# Fitting a nanobody to the helices of an ESAT-6-like protein

How do you grip a helical surface where oily methionines lie among charged glutamates and polar asparagines? Nonpolar side chains favor burial, while polar groups need a partner to replace the water they lose. Our target, an ESAT-6-like protein from unclassified Oscillospiraceae, asks a binder to manage both at once.

Here is the target: MGNDRIEIDFHAAMESADALDQIAADLENALNNSYGEAMMRLSESWKGTNASFYQEKAAALMEQIQGSVNQIRSGAEEVRRTANRIHKAELLARTLAEARNY

And here is our starting nanobody, the binder: QVQLVEYGGGSVQAGGYLRLSCVASGSVSRIIFTGWYRQAPGKERELVASISINGGISYADSVKGRFTISRDNAKNTVYLQMNSLKPEDTAVYYCAALHLGRYLILYWGQGTQVTVSS

Predicted structure:
Amino acid sequence: MGNDRIEIDFHAAMESADALDQIAADLENALNNSYGEAMMRLSESWKGTNASFYQEKAAALMEQIQGSVNQIRSGAEEVRRTANRIHKAELLARTLAEARNY
Amino acid sequence: QVQLVEYGGGSVQAGGYLRLSCVASGSVSRIIFTGWYRQAPGKERELVASISINGGISYADSVKGRFTISRDNAKNTVYLQMNSLKPEDTAVYYCAALHLGRYLILYWGQGTQVTVSS
């Protein structure tokens, strides 16, 4: 019965990491498909000195959002790393307890 | 810097087909969106089809079901397959690519003429 709890907690953590990766993928898709298309249409009409100002701001925002996507992915990997470390420690503790009972 | 070159324009009879190619060179890894525009004489330029870096595709209503956009990343080439061509499709077709650097810039090709006769 303790094994069930160790594995349930580990799988819950891994599912949370997968959900973070899905959120990152969804955000990246929205960035590329919705924002990119809108900027392609707007960029057709950007002219003159003010065009470079808007082009720079649009690029900066796009890079910022991509940075957030990358941070979410890094968070998912941290969750996985932590879950693996805890999982190993819990399995060792169970093994030691079981050895004492025999 | 991005350079775009269109190929594949020409004259065909109505009901025919053509395949346009847009070959990109330069900073191609920073292209996030590529599209085909067309401009008929006396009309405004219109976006006909587009494809994003992650494969999202969009078409103008006037060409849905007849035109297909695709990309070959190994060749840095975007294609427009044009089937069931109509005289109304007669235009200069331009490739355009949205480049993400310090600036978000739209680059244009020189254009290729497509003529569809009755």

Every structure and binding outcome we discuss is computed, and none is measured. Residues are numbered sequentially along each chain, without an antibody numbering scheme.

In the starting model, the binder's CDR3 loop lays leucines against the target's Met39, Met40 and Met62. CDR1 also reaches Met40 and Met62, and CDR2 meets the target's Asn32, Asn33 and Glu37. Each step edits the binder and is compared with the baseline, the best design so far.

## Phenylalanine 33 to tyrosine, serine 52 to alanine, tyrosine 103 to histidine, leucine 106 to histidine

With these edits in place, the binder is predicted to fall far below the baseline. In the baseline, its Phe33 covers the target's Gly36, Glu37 and Met40, and its Ser52 hydrogen-bonds to the target's Asn33. Alanine cannot keep that bond, and histidine at 106 puts a polar ring beside the target's Met40. No reliable complex emerges, so we cannot assign blame.

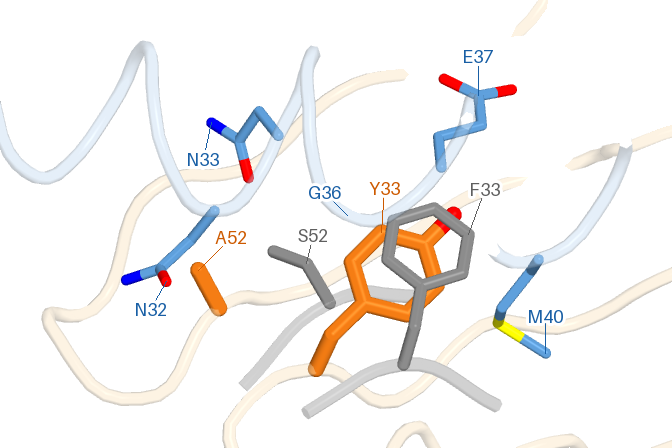
Phenylalanine 33 to tyrosine and serine 52 to alanine, with old side chains gray, new ones orange, and target residues including Asn33, Glu37 and Met40 blue. These views use one predicted model apiece and draw its polar contacts as dashes; the text counts only contacts that most of the models share.

## Leucine 104 to threonine, leucine 106 to lysine

This pair raises a flag for a large loss of predicted affinity. These CDR3 leucines rest against the target's Met39 and Met40, respectively. A shorter polar residue and a charged one plausibly suit those methionines poorly, though the variant's placement is too uncertain to tell.

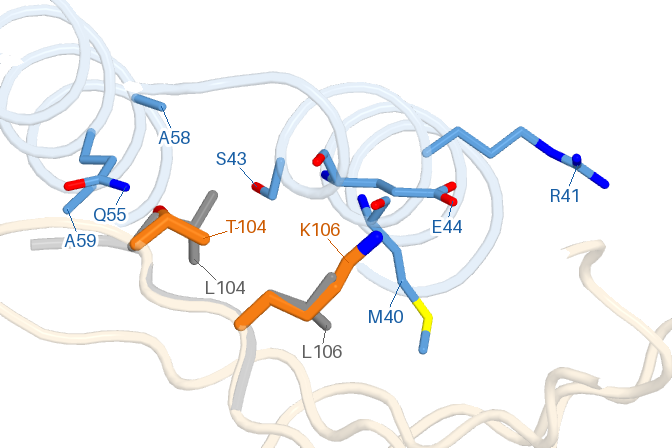
Leucine 104 to threonine and leucine 106 to lysine, overlaid on the earlier pose near target Met40, Ser43 and Ala59.

## Leucine 104 to glycine

Against the baseline, this edit ranks far lower in predicted binding. The binder's Leu104 touches the target's Met39, Ala58 and Ala59, and its backbone hydrogen-bonds to the backbone of the target's Gln55. Glycine could still make that bond, yet no dependable pose remains. I infer that the side chain matters, for filling space or steadying the loop.

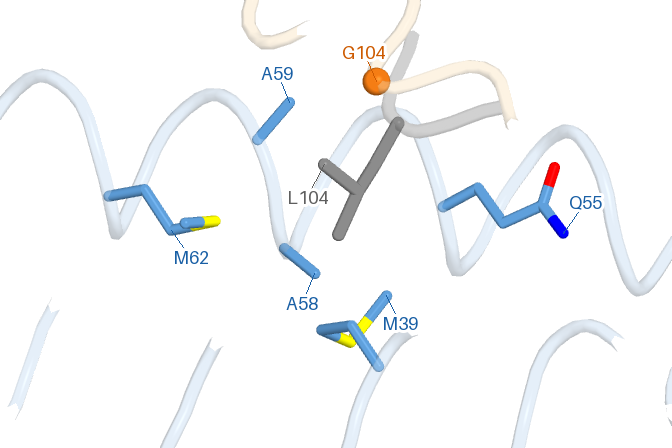
Leucine 104 to glycine, beside target Met39, Gln55, Ala58 and Ala59.

## Leucine 98 to phenylalanine

This edit sharply weakens predicted binding. In CDR3, Leu98 nestles against the target's Met39 and Met40, while the phenylalanine variant finds no convincing fit. Both residues are hydrophobic, so the likely trouble is the ring's size and flat shape.

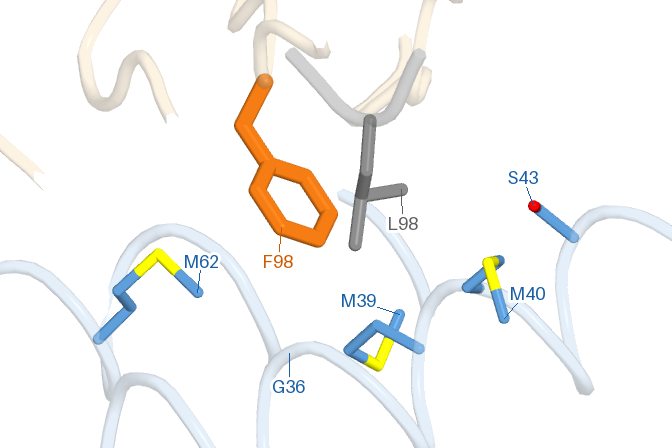
Leucine 98 to phenylalanine, beside target Met39 and Met40.

## Serine 52 to threonine, asparagine 54 to leucine, glycine 56 to tyrosine, glycine 101 to leucine

The prediction is a binder likely much looser than the baseline. Its Asn54 and Gly56 in CDR2 only graze the target's polar patch around Asn32 and Asn33, and its Gly101 just brushes the target's Ala59. The enlarged variant has no trustworthy pose; light contact may not mean spare room.

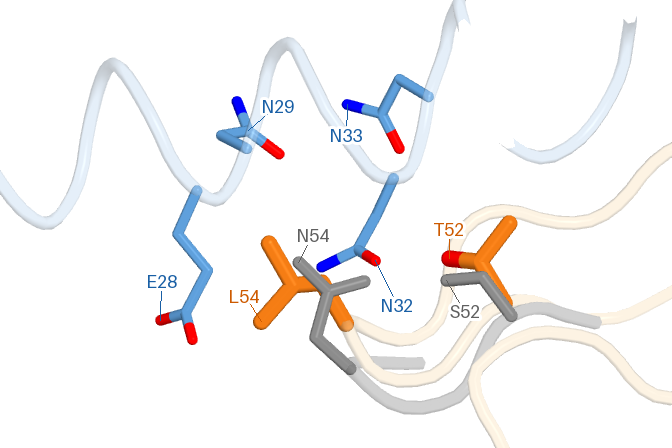
Asparagine 54 to leucine and serine 52 to threonine, near target Glu28, Asn29, Asn32 and Asn33.

## Phenylalanine 33 to glycine, leucine 98 to isoleucine, leucine 104 to phenylalanine, leucine 106 to isoleucine

Predicted binding goes down, plainly though less steeply than in the earlier steps. All four original side chains touch the target's Met39 or Met40. The leucine replacements stay hydrophobic but change shape, which may spoil the fit; without a reliable complex, we cannot separate that from losing the ring at 33.

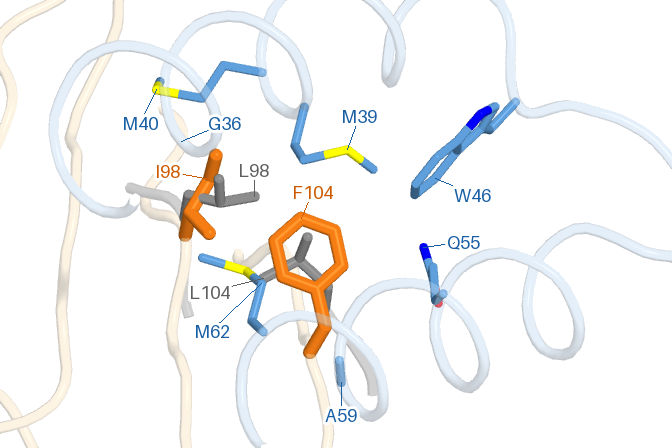
Leucine 104 to phenylalanine and leucine 98 to isoleucine, near target Met39, Met40 and Met62.

## Isoleucine 32 to methionine, isoleucine 53 to serine, serine 58 to asparagine, glycine 101 to methionine

With this set, the binder is expected to underperform the baseline badly. Its Ile32 leans on the target's Met62, Ile53 on the target's Asn32, and Ser58 hydrogen-bonds to the target's Glu37. Several supports change together, and the uncertain model identifies no culprit.

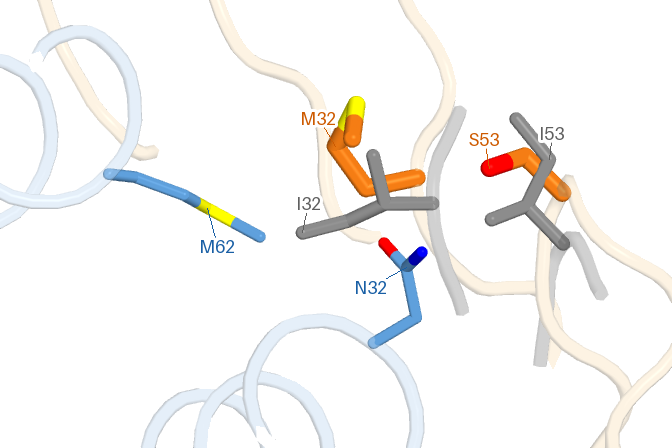
Isoleucine 32 to methionine and isoleucine 53 to serine, near target Asn32 and Met62.

## Phenylalanine 33 to alanine, glycine 56 to glutamine

Here the flag is for a clear gain in predicted affinity. Alanine keeps the contact with the target's Met40 but releases Gly36 and Glu37, while glutamine settles against the target's Asn33, which glycine only skimmed. The binder's framework Arg45 gains a salt bridge to the target's Glu44, though it also nears the like-charged Lys47, and the binder's Ile32 shifts from the target's Met62 to Tyr35.

Perhaps removing the ring lets the binder reseat, or perhaps amide suits amide at the target's Asn33. Both edits go forward into the new baseline.

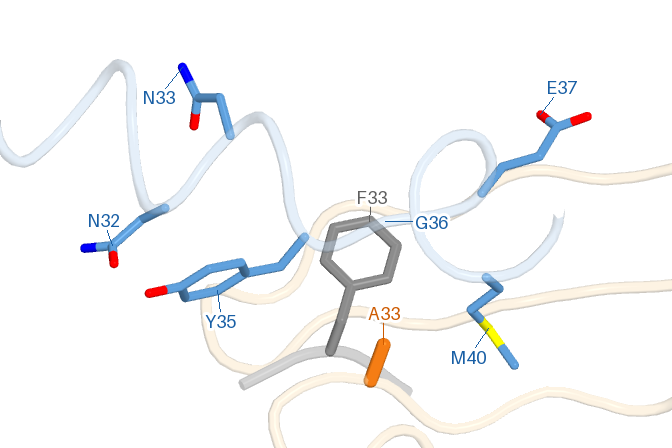
Phenylalanine 33 to alanine, near target Gly36, Glu37 and Met40.

## Alanine 33 to tyrosine, serine 52 to tyrosine, glutamine 56 to tyrosine, leucine 104 to tryptophan

This set stands far below the baseline in predicted binding. The binder's Leu104 is by now surrounded by the target's Met39, Trp46, Ala58 and Met62. Tryptophan may overfill that space, and three tyrosines may crowd the neighboring helix, but no credible pose tests either idea.

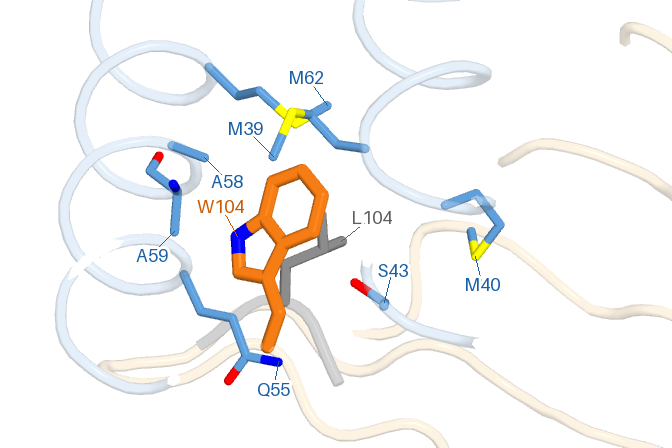
Leucine 104 to tryptophan, near target Met39, Ala58 and Met62.

## Alanine 33 to lysine

This edit has essentially no effect on predicted binding. Lysine keeps the target's Met40, extends along Gly36 and Glu37, and hydrogen-bonds to the backbone of the target's Asn32. Meanwhile, the binder's Arg45 loses its salt bridge to the target's Glu44. Gains and losses may cancel, and the baseline keeps alanine.

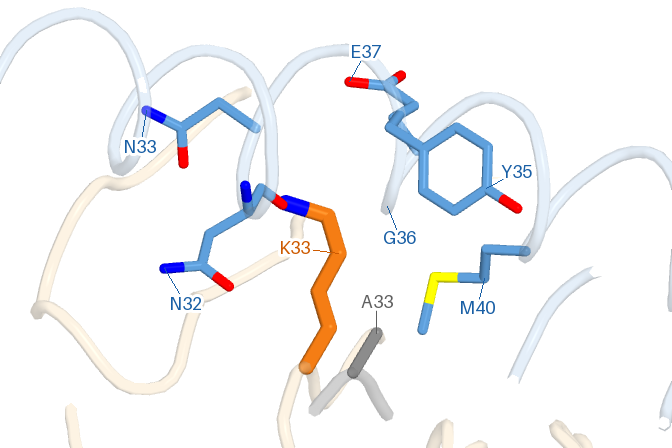
Alanine 33 to lysine, near target Asn32, Glu37 and Met40.

## Tyrosine 103 to lysine

The modelled binder is likely on par with the baseline. At this CDR3 position, tyrosine lies against the target's Ser52, Gln55 and Glu56. Lysine keeps the latter two and hydrogen-bonds to that serine. The ring seems dispensable, but the edit is not adopted here.

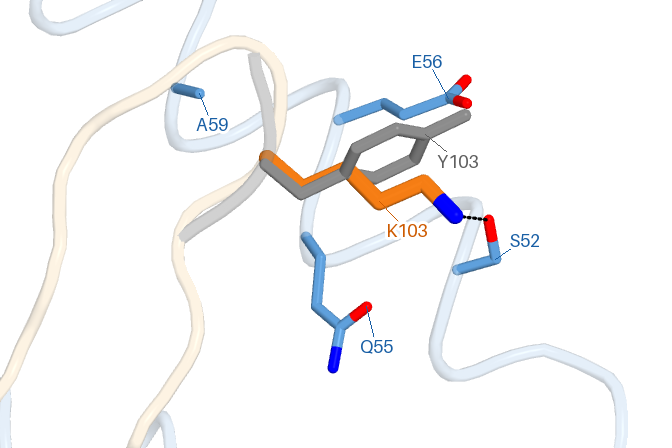
Tyrosine 103 to lysine, beside target Ser52, Gln55 and Glu56.

## Serine 52 to valine, serine 58 to asparagine, tyrosine 103 to lysine, leucine 106 to glycine

Predicted binding goes clearly up. Valine rests on the target's Asn32, where the baseline serine only brushed the target's Tyr35 and Gly36. Asparagine moves position 58's hydrogen bond from the target's Glu37 to Asn33, and lysine again bonds to the target's Ser52. Glycine gives up leucine's contact with the target's Glu44 but makes a backbone hydrogen bond to its Ser43.

Less bulk at 106 may allow a closer approach. Since the lysine was neutral alone, the gain probably involves the other edits, though none is isolated. All four join the baseline.

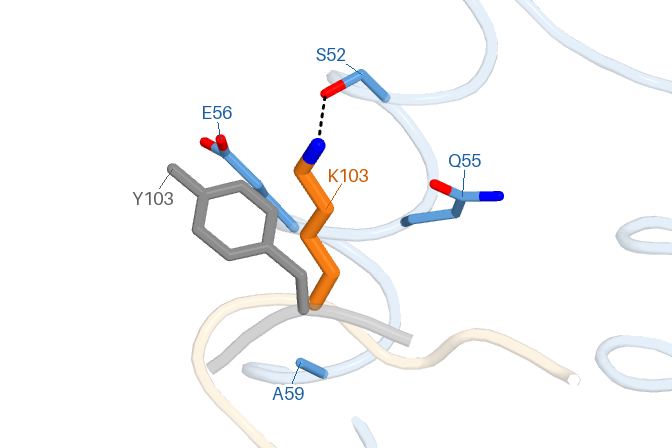
Tyrosine 103 to lysine, with target Ser52, Gln55, Glu56 and Ala59.

## Leucine 100 to aspartate

With aspartate in place, the binder is predicted to trail the baseline by far. Its CDR3 Leu100 covers the target's Ala59, Met62 and Glu63, and the variant has no settled pose. A carboxylate would plausibly both forfeit the nonpolar contact and repel that glutamate.

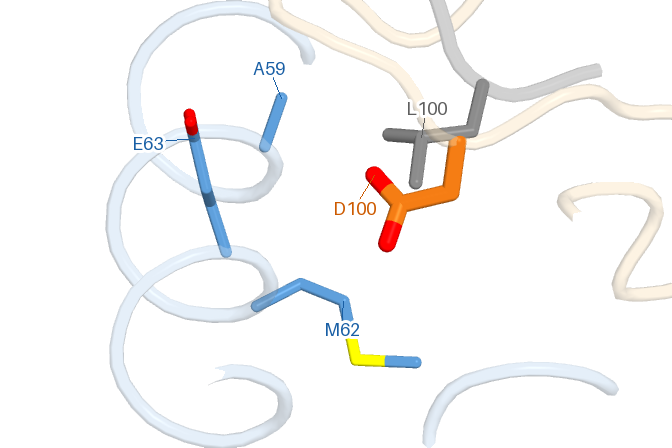
Leucine 100 to aspartate, beside target Ala59, Met62 and Glu63.

## Arginine 30 to lysine, isoleucine 32 to methionine, leucine 100 to phenylalanine, glycine 101 to alanine

The flag here is a large drop in predicted affinity. The binder's Arg30 forms a salt bridge with the target's Glu63, while its Ile32 and Leu100 share the target's Met62. Charge and hydrophobicity are broadly preserved, yet the complex becomes uncertain, suggesting that shape matters in this corner.

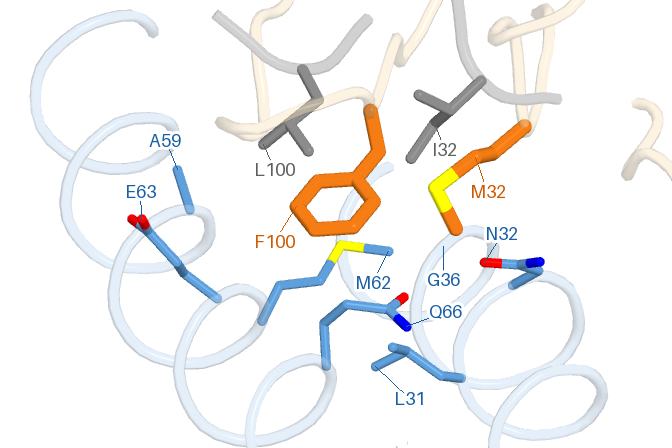
Leucine 100 to phenylalanine and isoleucine 32 to methionine, near target Ala59, Met62 and Glu63.

## Serine 50 to lysine, asparagine 54 to serine, isoleucine 105 to valine, glycine 106 to leucine

Against the baseline, this set ranks far lower in predicted binding. Lysine gains a salt bridge to the target's Glu37, and serine, like asparagine, makes only glancing contact. Valine loosens the contact with the target's Gln55. Leucine reaches the target's Met40 and Ser43 but loses glycine's backbone bond.

The binder's Arg45 also loses a backbone bond to the target's Arg41, and its Ala96 leaves the target's Met40. The new salt bridge apparently cannot offset these losses.

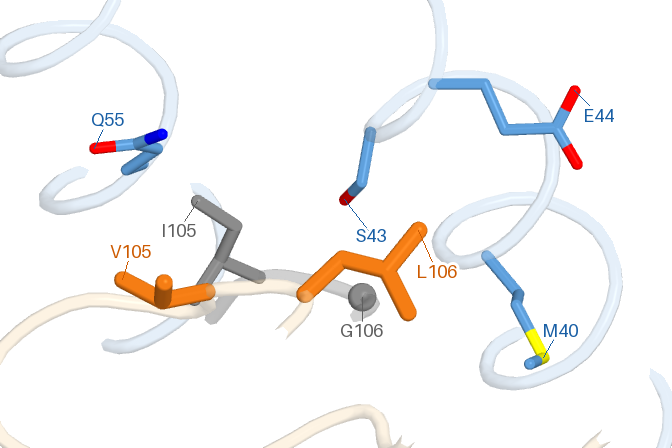
Glycine 106 to leucine and isoleucine 105 to valine, near target Met40, Ser43 and Gln55.

## Valine 52 to aspartate, glycine 106 to tyrosine

This pair greatly weakens predicted binding. Aspartate brings negative charge toward an acidic helix where valine met the target's Asn32, and tyrosine adds bulk where the binder's backbone bonded to the target's Ser43. Either could explain the lack of a reliable pose.

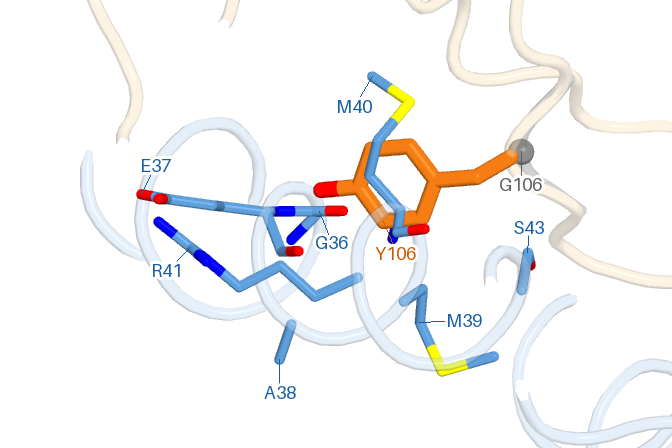
Glycine 106 to tyrosine, overlaid on the earlier pose near target Met40, Arg41 and Ser43.

## Asparagine 58 to tyrosine, leucine 98 to phenylalanine

The prediction is a binder likely far looser than the baseline, with no dependable placement. Tyrosine removes the amide that bonded to the target's Asn33, and phenylalanine replaces a leucine fitted against the target's Gly36, Met39 and Met40. Its earlier solo result makes phenylalanine a reasonable suspect.

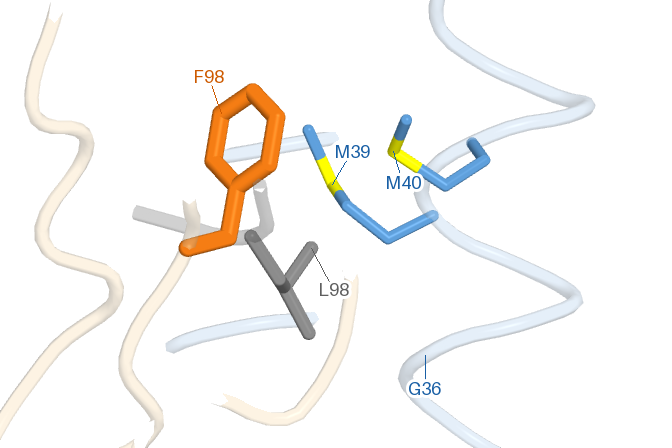
Leucine 98 to phenylalanine, beside target Gly36, Met39 and Met40.

## Alanine 33 to lysine, on the current baseline

Predicted binding rises clearly, and lysine joins the baseline. Alanine now scarcely reaches the target's Met40. Lysine lies against it, forms a salt bridge with the target's Glu37, and hydrogen-bonds to the target's Asn33 and Asn32 backbone. The binder's Tyr37 and Gln56 also gain hydrogen bonds, to the target's Glu37 and Asn33 respectively.

Why was this edit neutral before? The four intervening edits seem to have changed its surroundings: lysine now finds a charged partner, and the binder's Arg45 keeps its own.

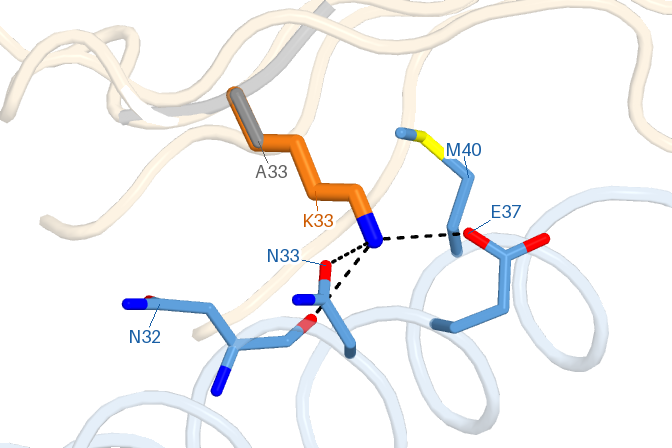
Alanine 33 to lysine, beside target Asn32, Asn33, Glu37 and Met40.

## Serine 50 to threonine, asparagine 58 to tryptophan, lysine 103 to leucine, glycine 106 to threonine

With these edits, the binder is expected to fall far short of the baseline. Tryptophan and leucine replace side chains that hydrogen-bond to the target's Asn33 and Ser52, and threonine at 106 may crowd the target's Ser43. The model is too uncertain to distinguish these effects.

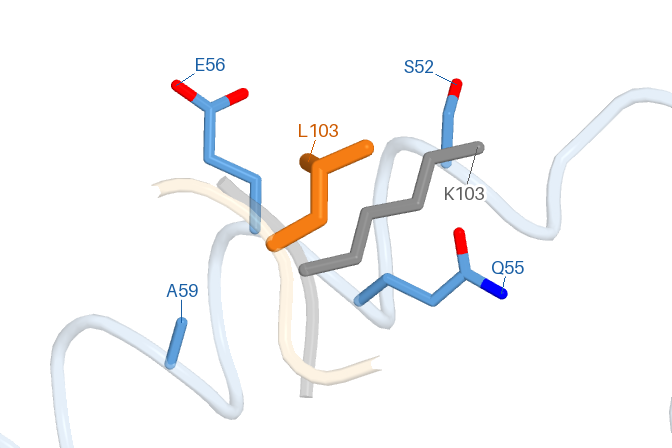
Lysine 103 to leucine, beside target Ser52, Gln55 and Glu56.

## What this target wants

Our best design carries Lys33, Val52, Gln56, Asn58, Lys103 and Gly106. It is predicted to bind far better than the start, with a confidently modelled interface.

Its sequence is: QVQLVEYGGGSVQAGGYLRLSCVASGSVSRIIKTGWYRQAPGKERELVASIVINGQINYADSVKGRFTISRDNAKNTVYLQMNSLKPEDTAVYYCAALHLGRKLIGYWGQGTQVTVSS

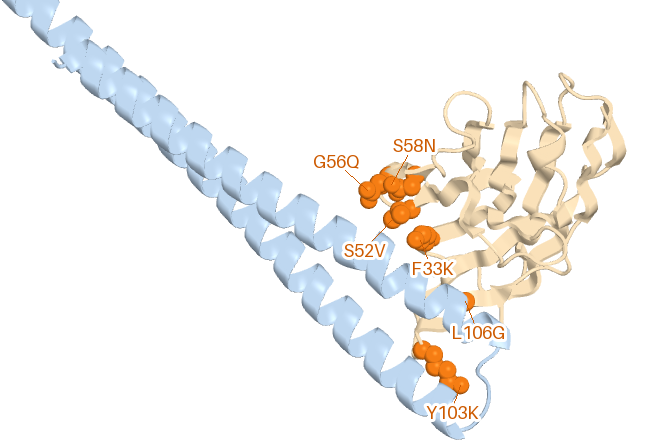
The final complex, with the target pale blue, the binder pale orange, and side chains that differ from the start as orange spheres.

The predictions favor a fitted nonpolar center: binder leucines at 98, 100 and 104 over the target's Met39, Met40 and Met62, supported by Ile32. They disfavor phenylalanine at 98, aspartate at 100 and glycine at 104, each costly alone.

Around that center, they favor polar partners. The binder's Lys33 spans the target's Met40 and Glu37, given the right neighbors, while its arginines at 30, 45 and 102 pair with the target's Glu63, Glu44 and Glu56. Binder position 103 accepts tyrosine or lysine. On evidence from grouped edits only, the predictions also favor amides at 56 and 58 facing the target's Asn33, compact valine at 52, and glycine at 106 beside the target's Ser43. They argue for caution with new aromatic bulk, since every variant that introduces it is predicted to bind more weakly.